Tuning a nanobody against a DUF3805 domain protein

The target was a DUF3805 domain-containing protein from an Acidobacteriota bacterium, and the binder was a nanobody of 112 residues. Residues are numbered sequentially along each chain as shown, not by an antibody scheme. All structures and outcomes here were computed by a structure prediction model, not measured, and may not reflect real binding.

Target sequence: MPVLTDPMGWFTVEVPDGWNRHTEDCVTTLRSPRGIGLLYLSAARHSRGRQDSFGGADFLSRFLRSLGLEVEESEIALTPGLGCRIYTYARRTESAHWTFWSVTDDETALLMSYACSLAELGRESEEVEGIVRSARLYHSAPLH

Starting nanobody: EVQLVESGGGLVQAGGSLRLSCVASGIKISSHPNAWYRQPPGNERDWVATIWAGLIVEADSVKGRFTVSRDNAKNTLYLQMNSLEPEDTATYYCWDFYYDIWGQGTLVTVSS

Predicted structure:
Amino acid sequence: MPVLTDPMGWFTVEVPDGWNRHTEDCVTTLRSPRGIGLLYLSAARHSRGRQDSFGGADFLSRFLRSLGLEVEESEIALTPGLGCRIYTYARRTESAHWTFWSVTDDETALLMSYACSLAELGRESEEVEGIVRSARLYHSAPLH
Amino acid sequence: EVQLVESGGGLVQAGGSLRLSCVASGIKISSHPNAWYRQPPGNERDWVATIWAGLIVEADSVKGRFTVSRDNAKNTLYLQMNSLEPEDTATYYCWDFYYDIWGQGTLVTVSS
């Protein structure tokens, strides 16, 4: 099982064999060889001042509102990860299905989004959810 | 120290164009959700546009007229404003979502 390591060393995820992966400017994109949808990943870490802004469903809902979406915190699901918390929000538009995640341990936040066409919905959801559940967050690496 | 610094504001005639810049220091913004907001005189701060990775979302009031972009090598966020109208008069702020930090703002005045 190939492991993808963030260039800053802040997270790892397990990526299925054959998936294309590209990292540029600390943003990672993942896409299956079938070309169904696209998974974006990026992370940030508090150095010392705003640790509470990564916690809870509030963090993901603030991000979604910054995209112009009306989101109630009750629409955000919480599941446990590997020493972290995984918050999930999914939204269907006229043309696409979007899923957003934040994965956090209160110091590091990993934001992810996945989108596919409505016709393709569900075709690779198990693999995408597997990538998300495999996420591990690491501490103490400096941002700079 | 972490800073965002906006520039490029000024006085412009209706129908004109301006490009705003937001230079980040002390953080690398290439992977961050970043946004432009504006505060018209005497009013609340309003969302304008957000960029994150390849995702760009713009408020309906500016679609087709404003374009957000980012130059990662310069650690700089841009707002290209075209077809300006008097109601676009505001102080424009850039914002980093992860760190919840704002720049000091740059004033744009659109005269009729």
């Amino acid at each position: 099982m190939p492991v993808l390591t963030d260039p800053m060393g802040w997270f790892t995820v397990e990526v299925p064999d054959g998936w294309n992966r590209h990292t540029e400017d600390c943003v990672t994109t993942l896409r299956s060889p079938r070309g169904i949808g696209l998974l974006y990943l990026s992370a940030a870490r508090h150095s010392r001042g705003r640790q509470d802004s990564f916690g809870g469903a509030d963090f993901l809902s603030r991000f979604l509102r910054s995209l112009g979406l009306e989101v109630e915190e009750s629409e955000i699901a919480l599941t446990p990860g590997l020493g972290c918390r995984i918050y999930t929000y999914a939204r269907r538009t006229e043309s696409a299905h979007w899923t957003f995640w934040s994965v956090t341990d209160d110091e590091t936040a990993l934001l992810m989004s996945y989108a596919c066409s409505l016709a393709e919905l569900g075709r690779e959801s198990e693999e995408v959810e597997g990538i998300v559940r495999s996420a591990r967050l690491y501490h103490s690496a400096p941002l700079h | 120290e972490v800073q965002l610094v906006e520039s490029g504001g000024g006085l412009v005639q209706a129908g004109g164009s301006l490009r705003l810049s937001c230079v980040a220091s002390g953080i690398k913004i290439s992977s961050h959700p970043n946004a432009w907001y504006r505060q018209p005189p005497g009013n609340e701060r309003d969302w304008v546009a957000t960029i994150w990775a390849g995702l760009i979302v713009e408020a309906d009031s500016v679609k087709g007229r404003f374009t957000v972009s980012r130059d990662n090598a310069k650690n700089t966020l841009y707002l290209q404003m075209n077809s300006l109208e008097p109601e676009d008069t505001a102080t424009y702020y850039c914002w980093d979502f992860y760190y919840d930090i704002w720049g000091q703002g740059t004033l744009v005045t659109v005269s009729s």

The starting nanobody sat across a surface built from a target helix (F59, R62, F63, S66, L67) and neighboring strands (Y40 to R45, L111 to S113). CDR1 lay at one edge, where the S30 side chain hydrogen-bonded to the backbone of D25 and the backbone of S31 bonded to S42. In CDR2, W52 covered F63, L111, M112 and S113 and hydrogen-bonded to S42, while the T50 side chain bonded to the backbone of S66. CDR3 supplied F97, against F59, R62 and F63, and Y98, which lay on A43, A44, F59 and L111 and hydrogen-bonded to S42. From the framework, W47 reached S66 to G68 and N72 bonded to D25.

The first candidate carried two mutations, V57Y in CDR2 and Y99S in CDR3, and it came out behind in the prediction. Y57 rested on the target's L67 just as V57 had. The change at 99 cost more contact: Y99 had hydrogen-bonded to the backbone of R45, and S99 made only slight contact with R50. The hydrogen bonds from S30 and S31 also disappeared. The shorter side chain at 99 may have contributed, but the two mutations were not separated.

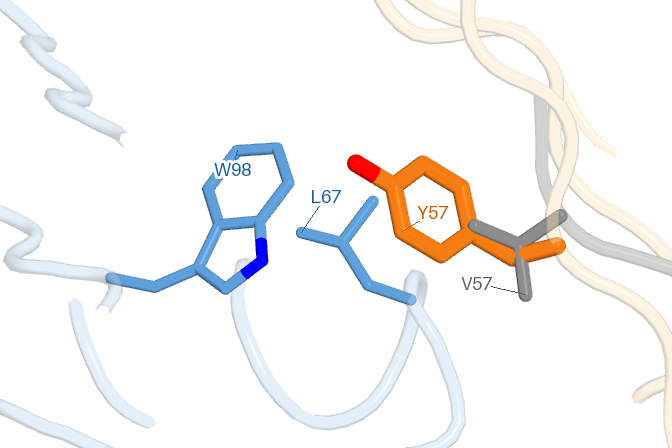
Close-up of V57Y, with the old side chain in gray, the new one in orange, and target residues L67 and W98 in blue. Only one of the repeated predictions is pictured each time, with dashes for its possible hydrogen bonds; some don't hold up in repeat predictions, and the text doesn't count them.

W52F, in the middle of CDR2, was predicted to diminish binding. W52 had spanned F63, L111, M112 and S113 and hydrogen-bonded to S42. F52 kept only F63 and L111, and a new contact between the binder's Y99 and the target's H46 did not make up the difference. The likely reason is that the smaller ring covered less of the surface.

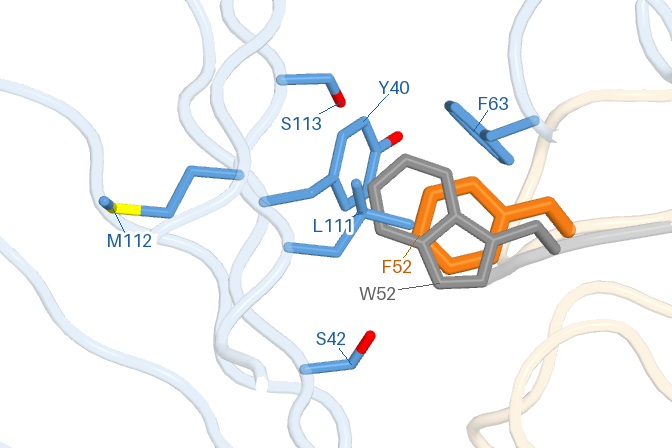
Close-up of W52F beside target residues Y40, S42, F63, L111, M112 and S113.

Y98D changed the center of CDR3, and predicted binding was far weaker. Y98 had nestled among the target's A43, A44, F59 and L111 while bonding to S42. With D98, the model no longer placed the nanobody with confidence. A negative charge is probably a poor match for such a nonpolar patch.

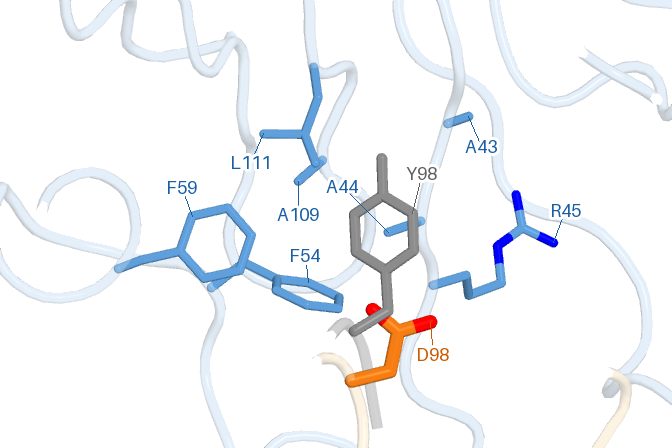
Close-up of Y98D with target residues A43, A44, R45, F54, F59, A109 and L111.

The T50P candidate, altered at the start of CDR2, fell far behind in the prediction. T50 had touched the target's L67 and used its side chain to hydrogen-bond to the backbone of S66. Proline has no hydroxyl to make that bond, which may be part of why the predicted placement became unreliable.

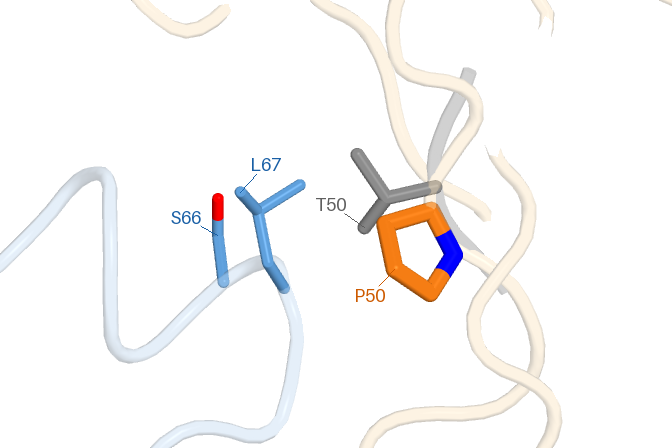
Close-up of T50P, laid onto the earlier design's pose, with target residues S66 and L67.

Y98P returned to the center of CDR3, and it too was predicted to weaken binding, though the drop was not as large as with Y98D. Again there was no dependable placement. Proline is uncharged, so charge cannot be the whole story at 98; losing the large aromatic ring would fit both results.

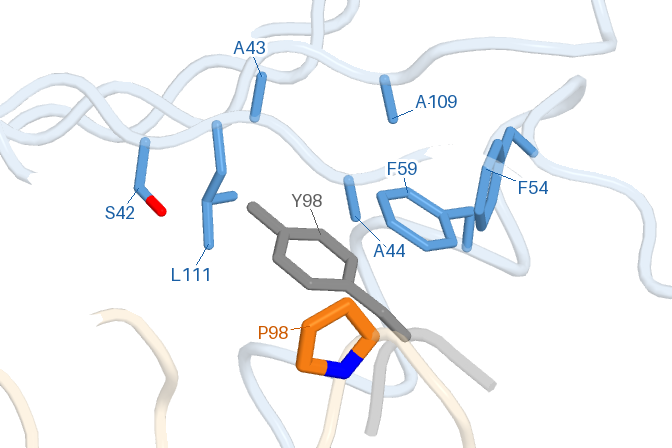
Close-up of Y98P with target residues S42, A43, A44, F54, F59, A109 and L111.

W52Y and F97W were made together, and the pair was predicted to diminish binding greatly. W52 had covered F63 and L111 to S113, and F97 had rested on F59, R62 and F63. The model gave no trustworthy position for either replacement, so the contacts do not show which mutation did the harm.

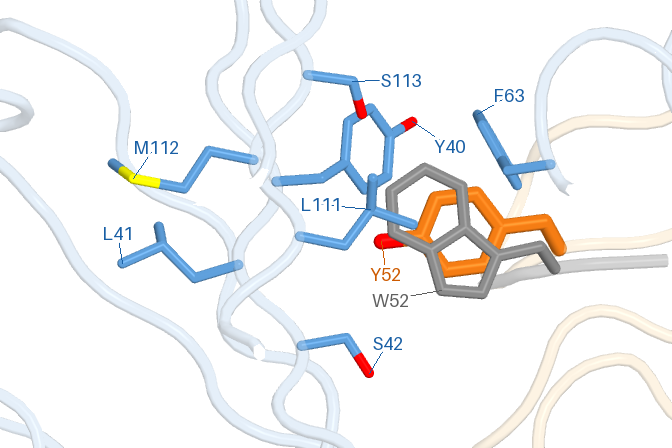
Close-up of W52Y with target residues Y40, L41, S42, F63, L111, M112 and S113.

One candidate combined S30R in CDR1, A53P in CDR2 and Y99W in CDR3, and its predicted binding was much weaker. The original residues had touched three separate places: S30 met D25, A53 lay on Y40, and Y99 bonded to the backbone of R45. With no reliable placement for the triple mutant, the loss cannot be assigned to any one of them.

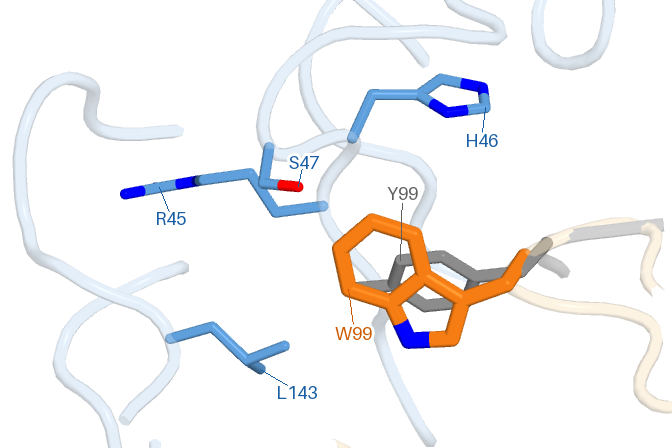
Close-up of Y99W, laid onto the earlier design's pose, with target residues R45, H46, S47 and L143.

S31T in CDR1 was paired with D100N in CDR3, and this candidate came out far behind in the prediction. S31 had touched the target's C26 and bonded to S42 through its backbone, whereas D100 had no steady partner. Both changes look modest, and the contacts do not explain so large a fall.

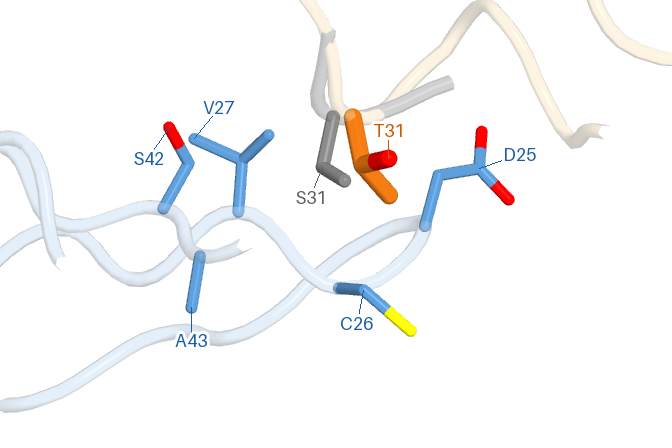
Close-up of S31T with target residues D25, C26, V27, S42 and A43.

The mutations S30D, W52L and G54S were tried together, and predicted binding dropped sharply. S30 had bonded to the backbone of D25, W52 had covered the strand residues, and G54 had made only passing contact with Y40. No confident placement came back. D30 would bring a negative charge toward the target's own D25, a plausible handicap, but the three effects were not isolated.

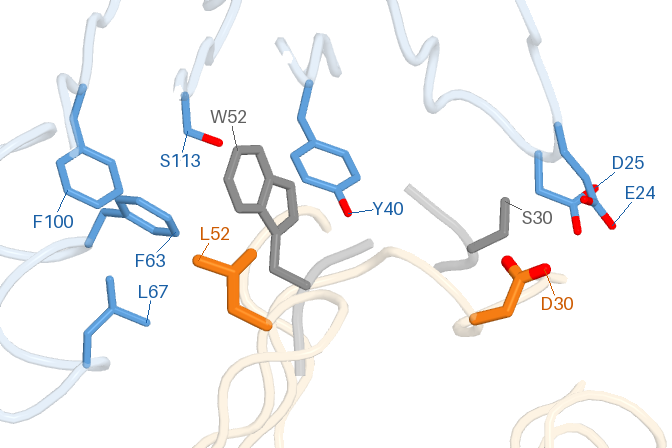
Close-up of W52L and S30D with target residues E24, D25, Y40, F63, L67, F100 and S113.

D100R, near the end of CDR3, was predicted to weaken binding greatly. D100 had shown no steady contact with the target, yet the arginine left the model without a dependable pose. The positively charged R50 and R62 lay in this region, so repulsion between like charges is a reasonable inference.

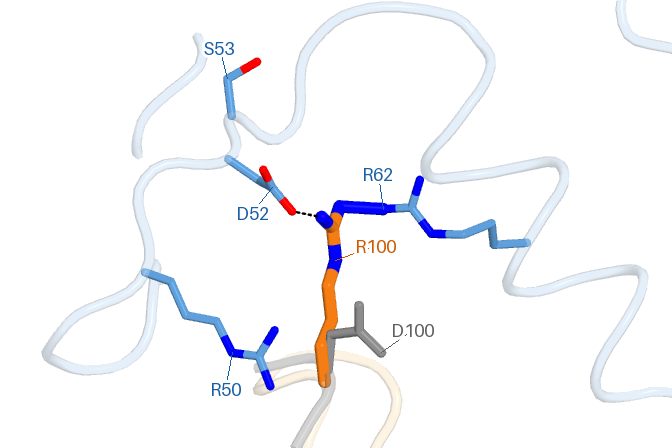
Close-up of D100R with target residues R50, D52, S53 and R62.

Three neighboring CDR1 mutations, S30H, S31G and H32S, were made at once, and this candidate came out ahead in the prediction, becoming the running best. H30 kept the side-chain bond to the backbone of D25 and also reached C26. G31 kept its backbone bond to S42, and position 32 had no steady contact before or after. The larger side chain at 30 may have helped, but the three were never tested apart.

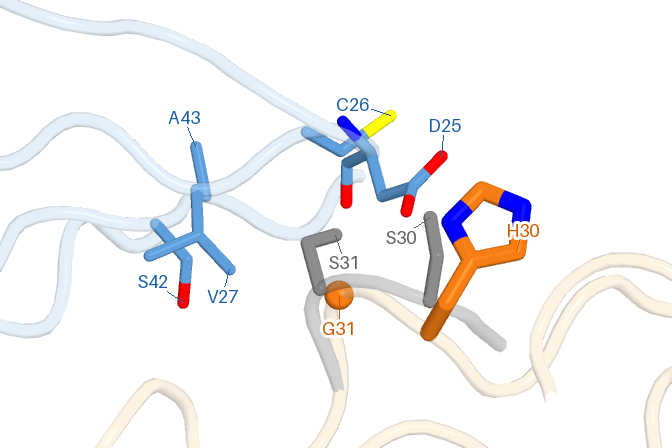
Close-up of S31G and S30H with target residues D25, C26, V27, S42 and A43.

F97L, in CDR3, was predicted to boost binding by a large margin and was carried forward. L97 touched the same F59, R62 and F63 as the phenylalanine had. What was new lay nearby: the binder's D100 now formed a salt bridge with the target's R62. The smaller side chain may have made room for that pairing of opposite charges.

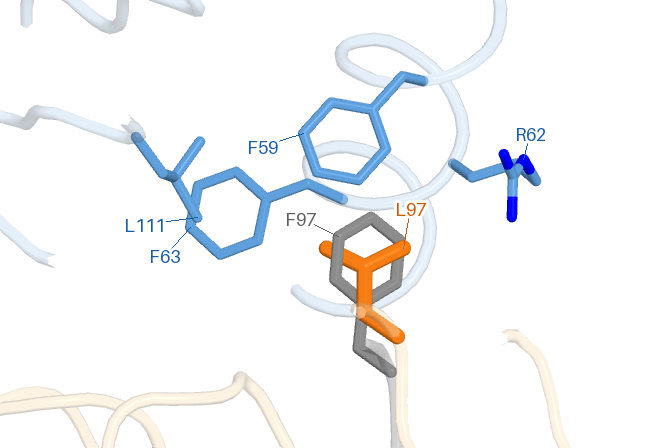
Close-up of F97L with target residues F59, R62, F63 and L111.

G31N, T50A and V57N went in together, and the result fell well behind the running best in the prediction. N31 kept the backbone bond to S42, and N57 gained a side-chain bond to the backbone of L67. A50 still touched L67 but lost the bond to the backbone of S66. Alanine, like proline, has no hydroxyl for that bond, so T50A is a suspect, though not an isolated one.

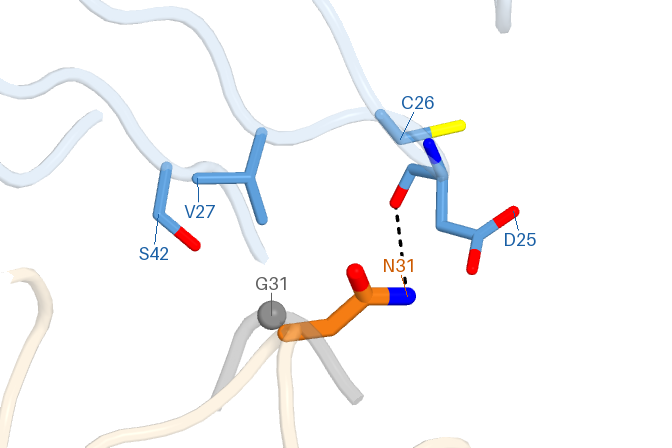
Close-up of G31N with target residues D25, C26, V27 and S42.

With Y98S as its only mutation, the next candidate was predicted to bind far more weakly. S98 touched only A44, giving up both hydrogen bonds to S42 and the contacts with A43, F59 and L111. W52 also lost Y40, and A53 lost V27. Serine is probably too small to fill the space the tyrosine had occupied.

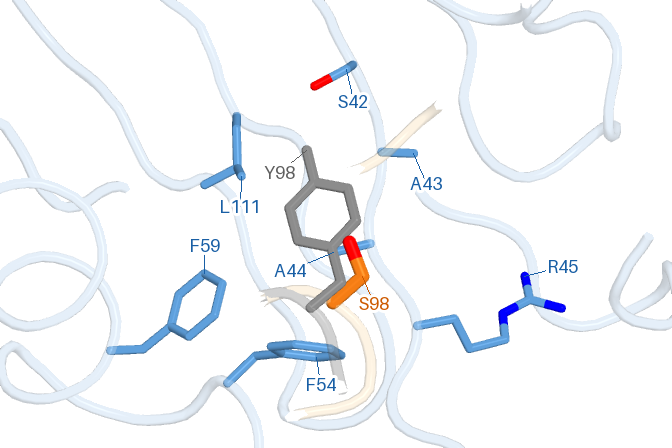
Close-up of Y98S with target residues S42, A43, A44, R45, F54, F59 and L111.

T50S, L97W and Y98F were combined, and predicted binding was much weaker. Many contacts survived or grew: S50 kept its bond to the backbone of S66, W97 added L111, and F98 spread onto F54 and A109. On the other side, S50 lost L67, H30 lost C26, and W52 exchanged its bond to S42 for one to S113. The contacts do not clearly account for the size of the drop.

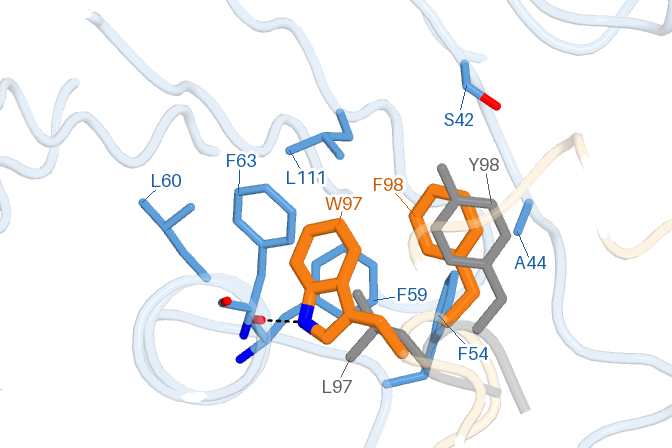
Close-up of Y98F and L97W with target residues S42, A44, F54, F59, L60, F63 and L111.

V57I, Y98S and D100Y made up another triple, which was predicted to diminish binding severely. Y98S had already done so alone, and D100Y removed the negative charge that paired with the target's R62. The pose was no longer reliable, and the share owed to each mutation is unknown.

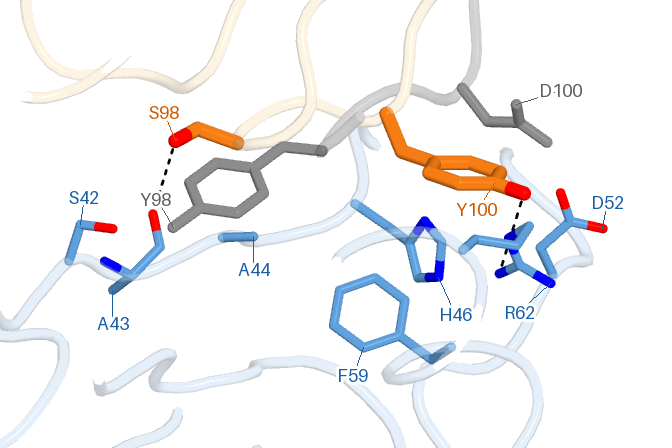
Close-up of Y98S and D100Y with target residues S42, A43, A44, H46, D52, F59 and R62.

Y98F and Y99K, side by side in CDR3, gave stronger predicted binding and became the running best. F98 lost the hydrogen bonds to S42 but still covered S42, A43, A44, F59 and L111. At 99, a backbone bond to R50 gave way to a bond between K99 and S47. The mostly nonpolar surroundings may explain why the hydroxyl at 98 could be spared, although the two mutations were not separated.

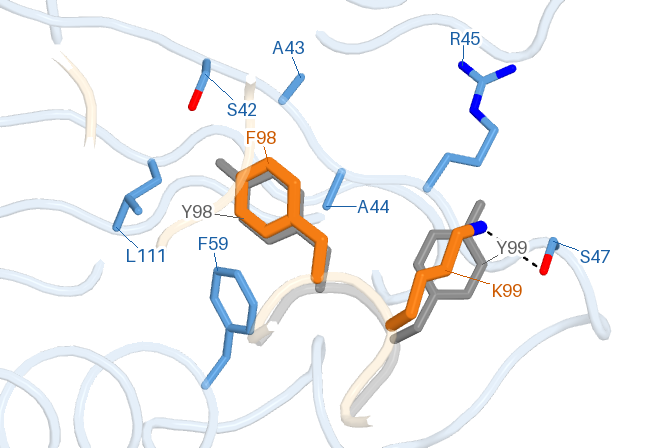
Close-up of Y98F and Y99K with target residues S42, A43, A44, R45, S47, F59 and L111.

L97I and F98M replaced two adjacent CDR3 side chains, and the pair came out far behind in the prediction. I97 kept F63 but lost F59, and M98 no longer touched S42. The bonds from W52 to S42 and from N72 to D25 vanished as well. Loss of the aromatic ring at 98 may have mattered, but the pair leaves that open.

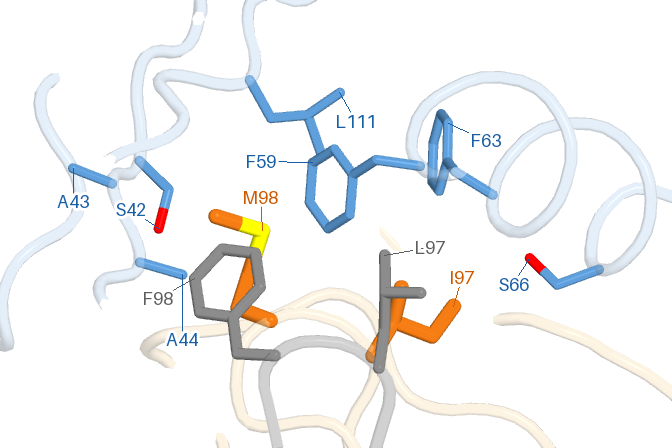
Close-up of F98M and L97I with target residues S42, A43, A44, F59, F63, S66 and L111.

The overall best was therefore the Y98F, Y99K candidate, which also carried S30H, S31G, H32S and F97L. Its predicted binding was far stronger than that of the starting nanobody.

Final nanobody: EVQLVESGGGLVQAGGSLRLSCVASGIKIHGSPNAWYRQPPGNERDWVATIWAGLIVEADSVKGRFTVSRDNAKNTLYLQMNSLEPEDTATYYCWDLFKDIWGQGTLVTVSS

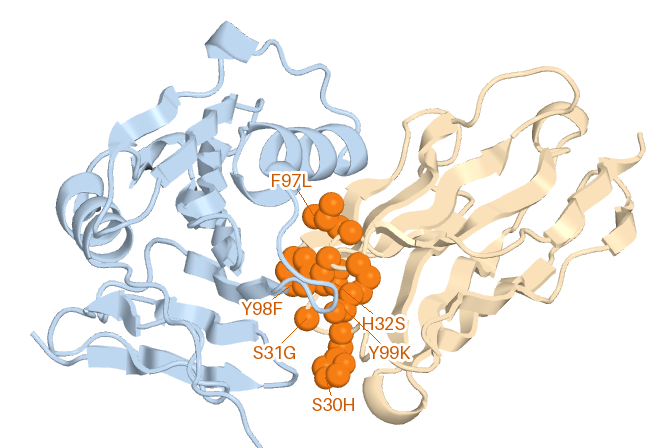
The whole final complex, with the target in pale blue, the binder in pale orange, and side chains that differ from the start as orange spheres.

For this target, the predictions favor a broad nonpolar contact pinned by a few polar ones. Position 98 carries much of it and needs a large aromatic side chain: tyrosine and phenylalanine both served, while aspartate, proline and serine each failed alone. Position 52 favors tryptophan, since phenylalanine was weaker alone and tyrosine and leucine appeared only in losing combinations. Leucine is the best choice seen at 97; tryptophan and isoleucine there fared badly, but always with other mutations. Threonine suits 50, where its side chain bonds to the backbone of S66, and proline should be avoided. An aspartate at 100 can pair with the target's R62, and arginine there is a poor choice. Near D25, histidine at 30 belonged to a winning set, as did lysine at 99 near S47, but neither was tested alone. At 57, valine was never improved upon, though its replacements always came with other mutations.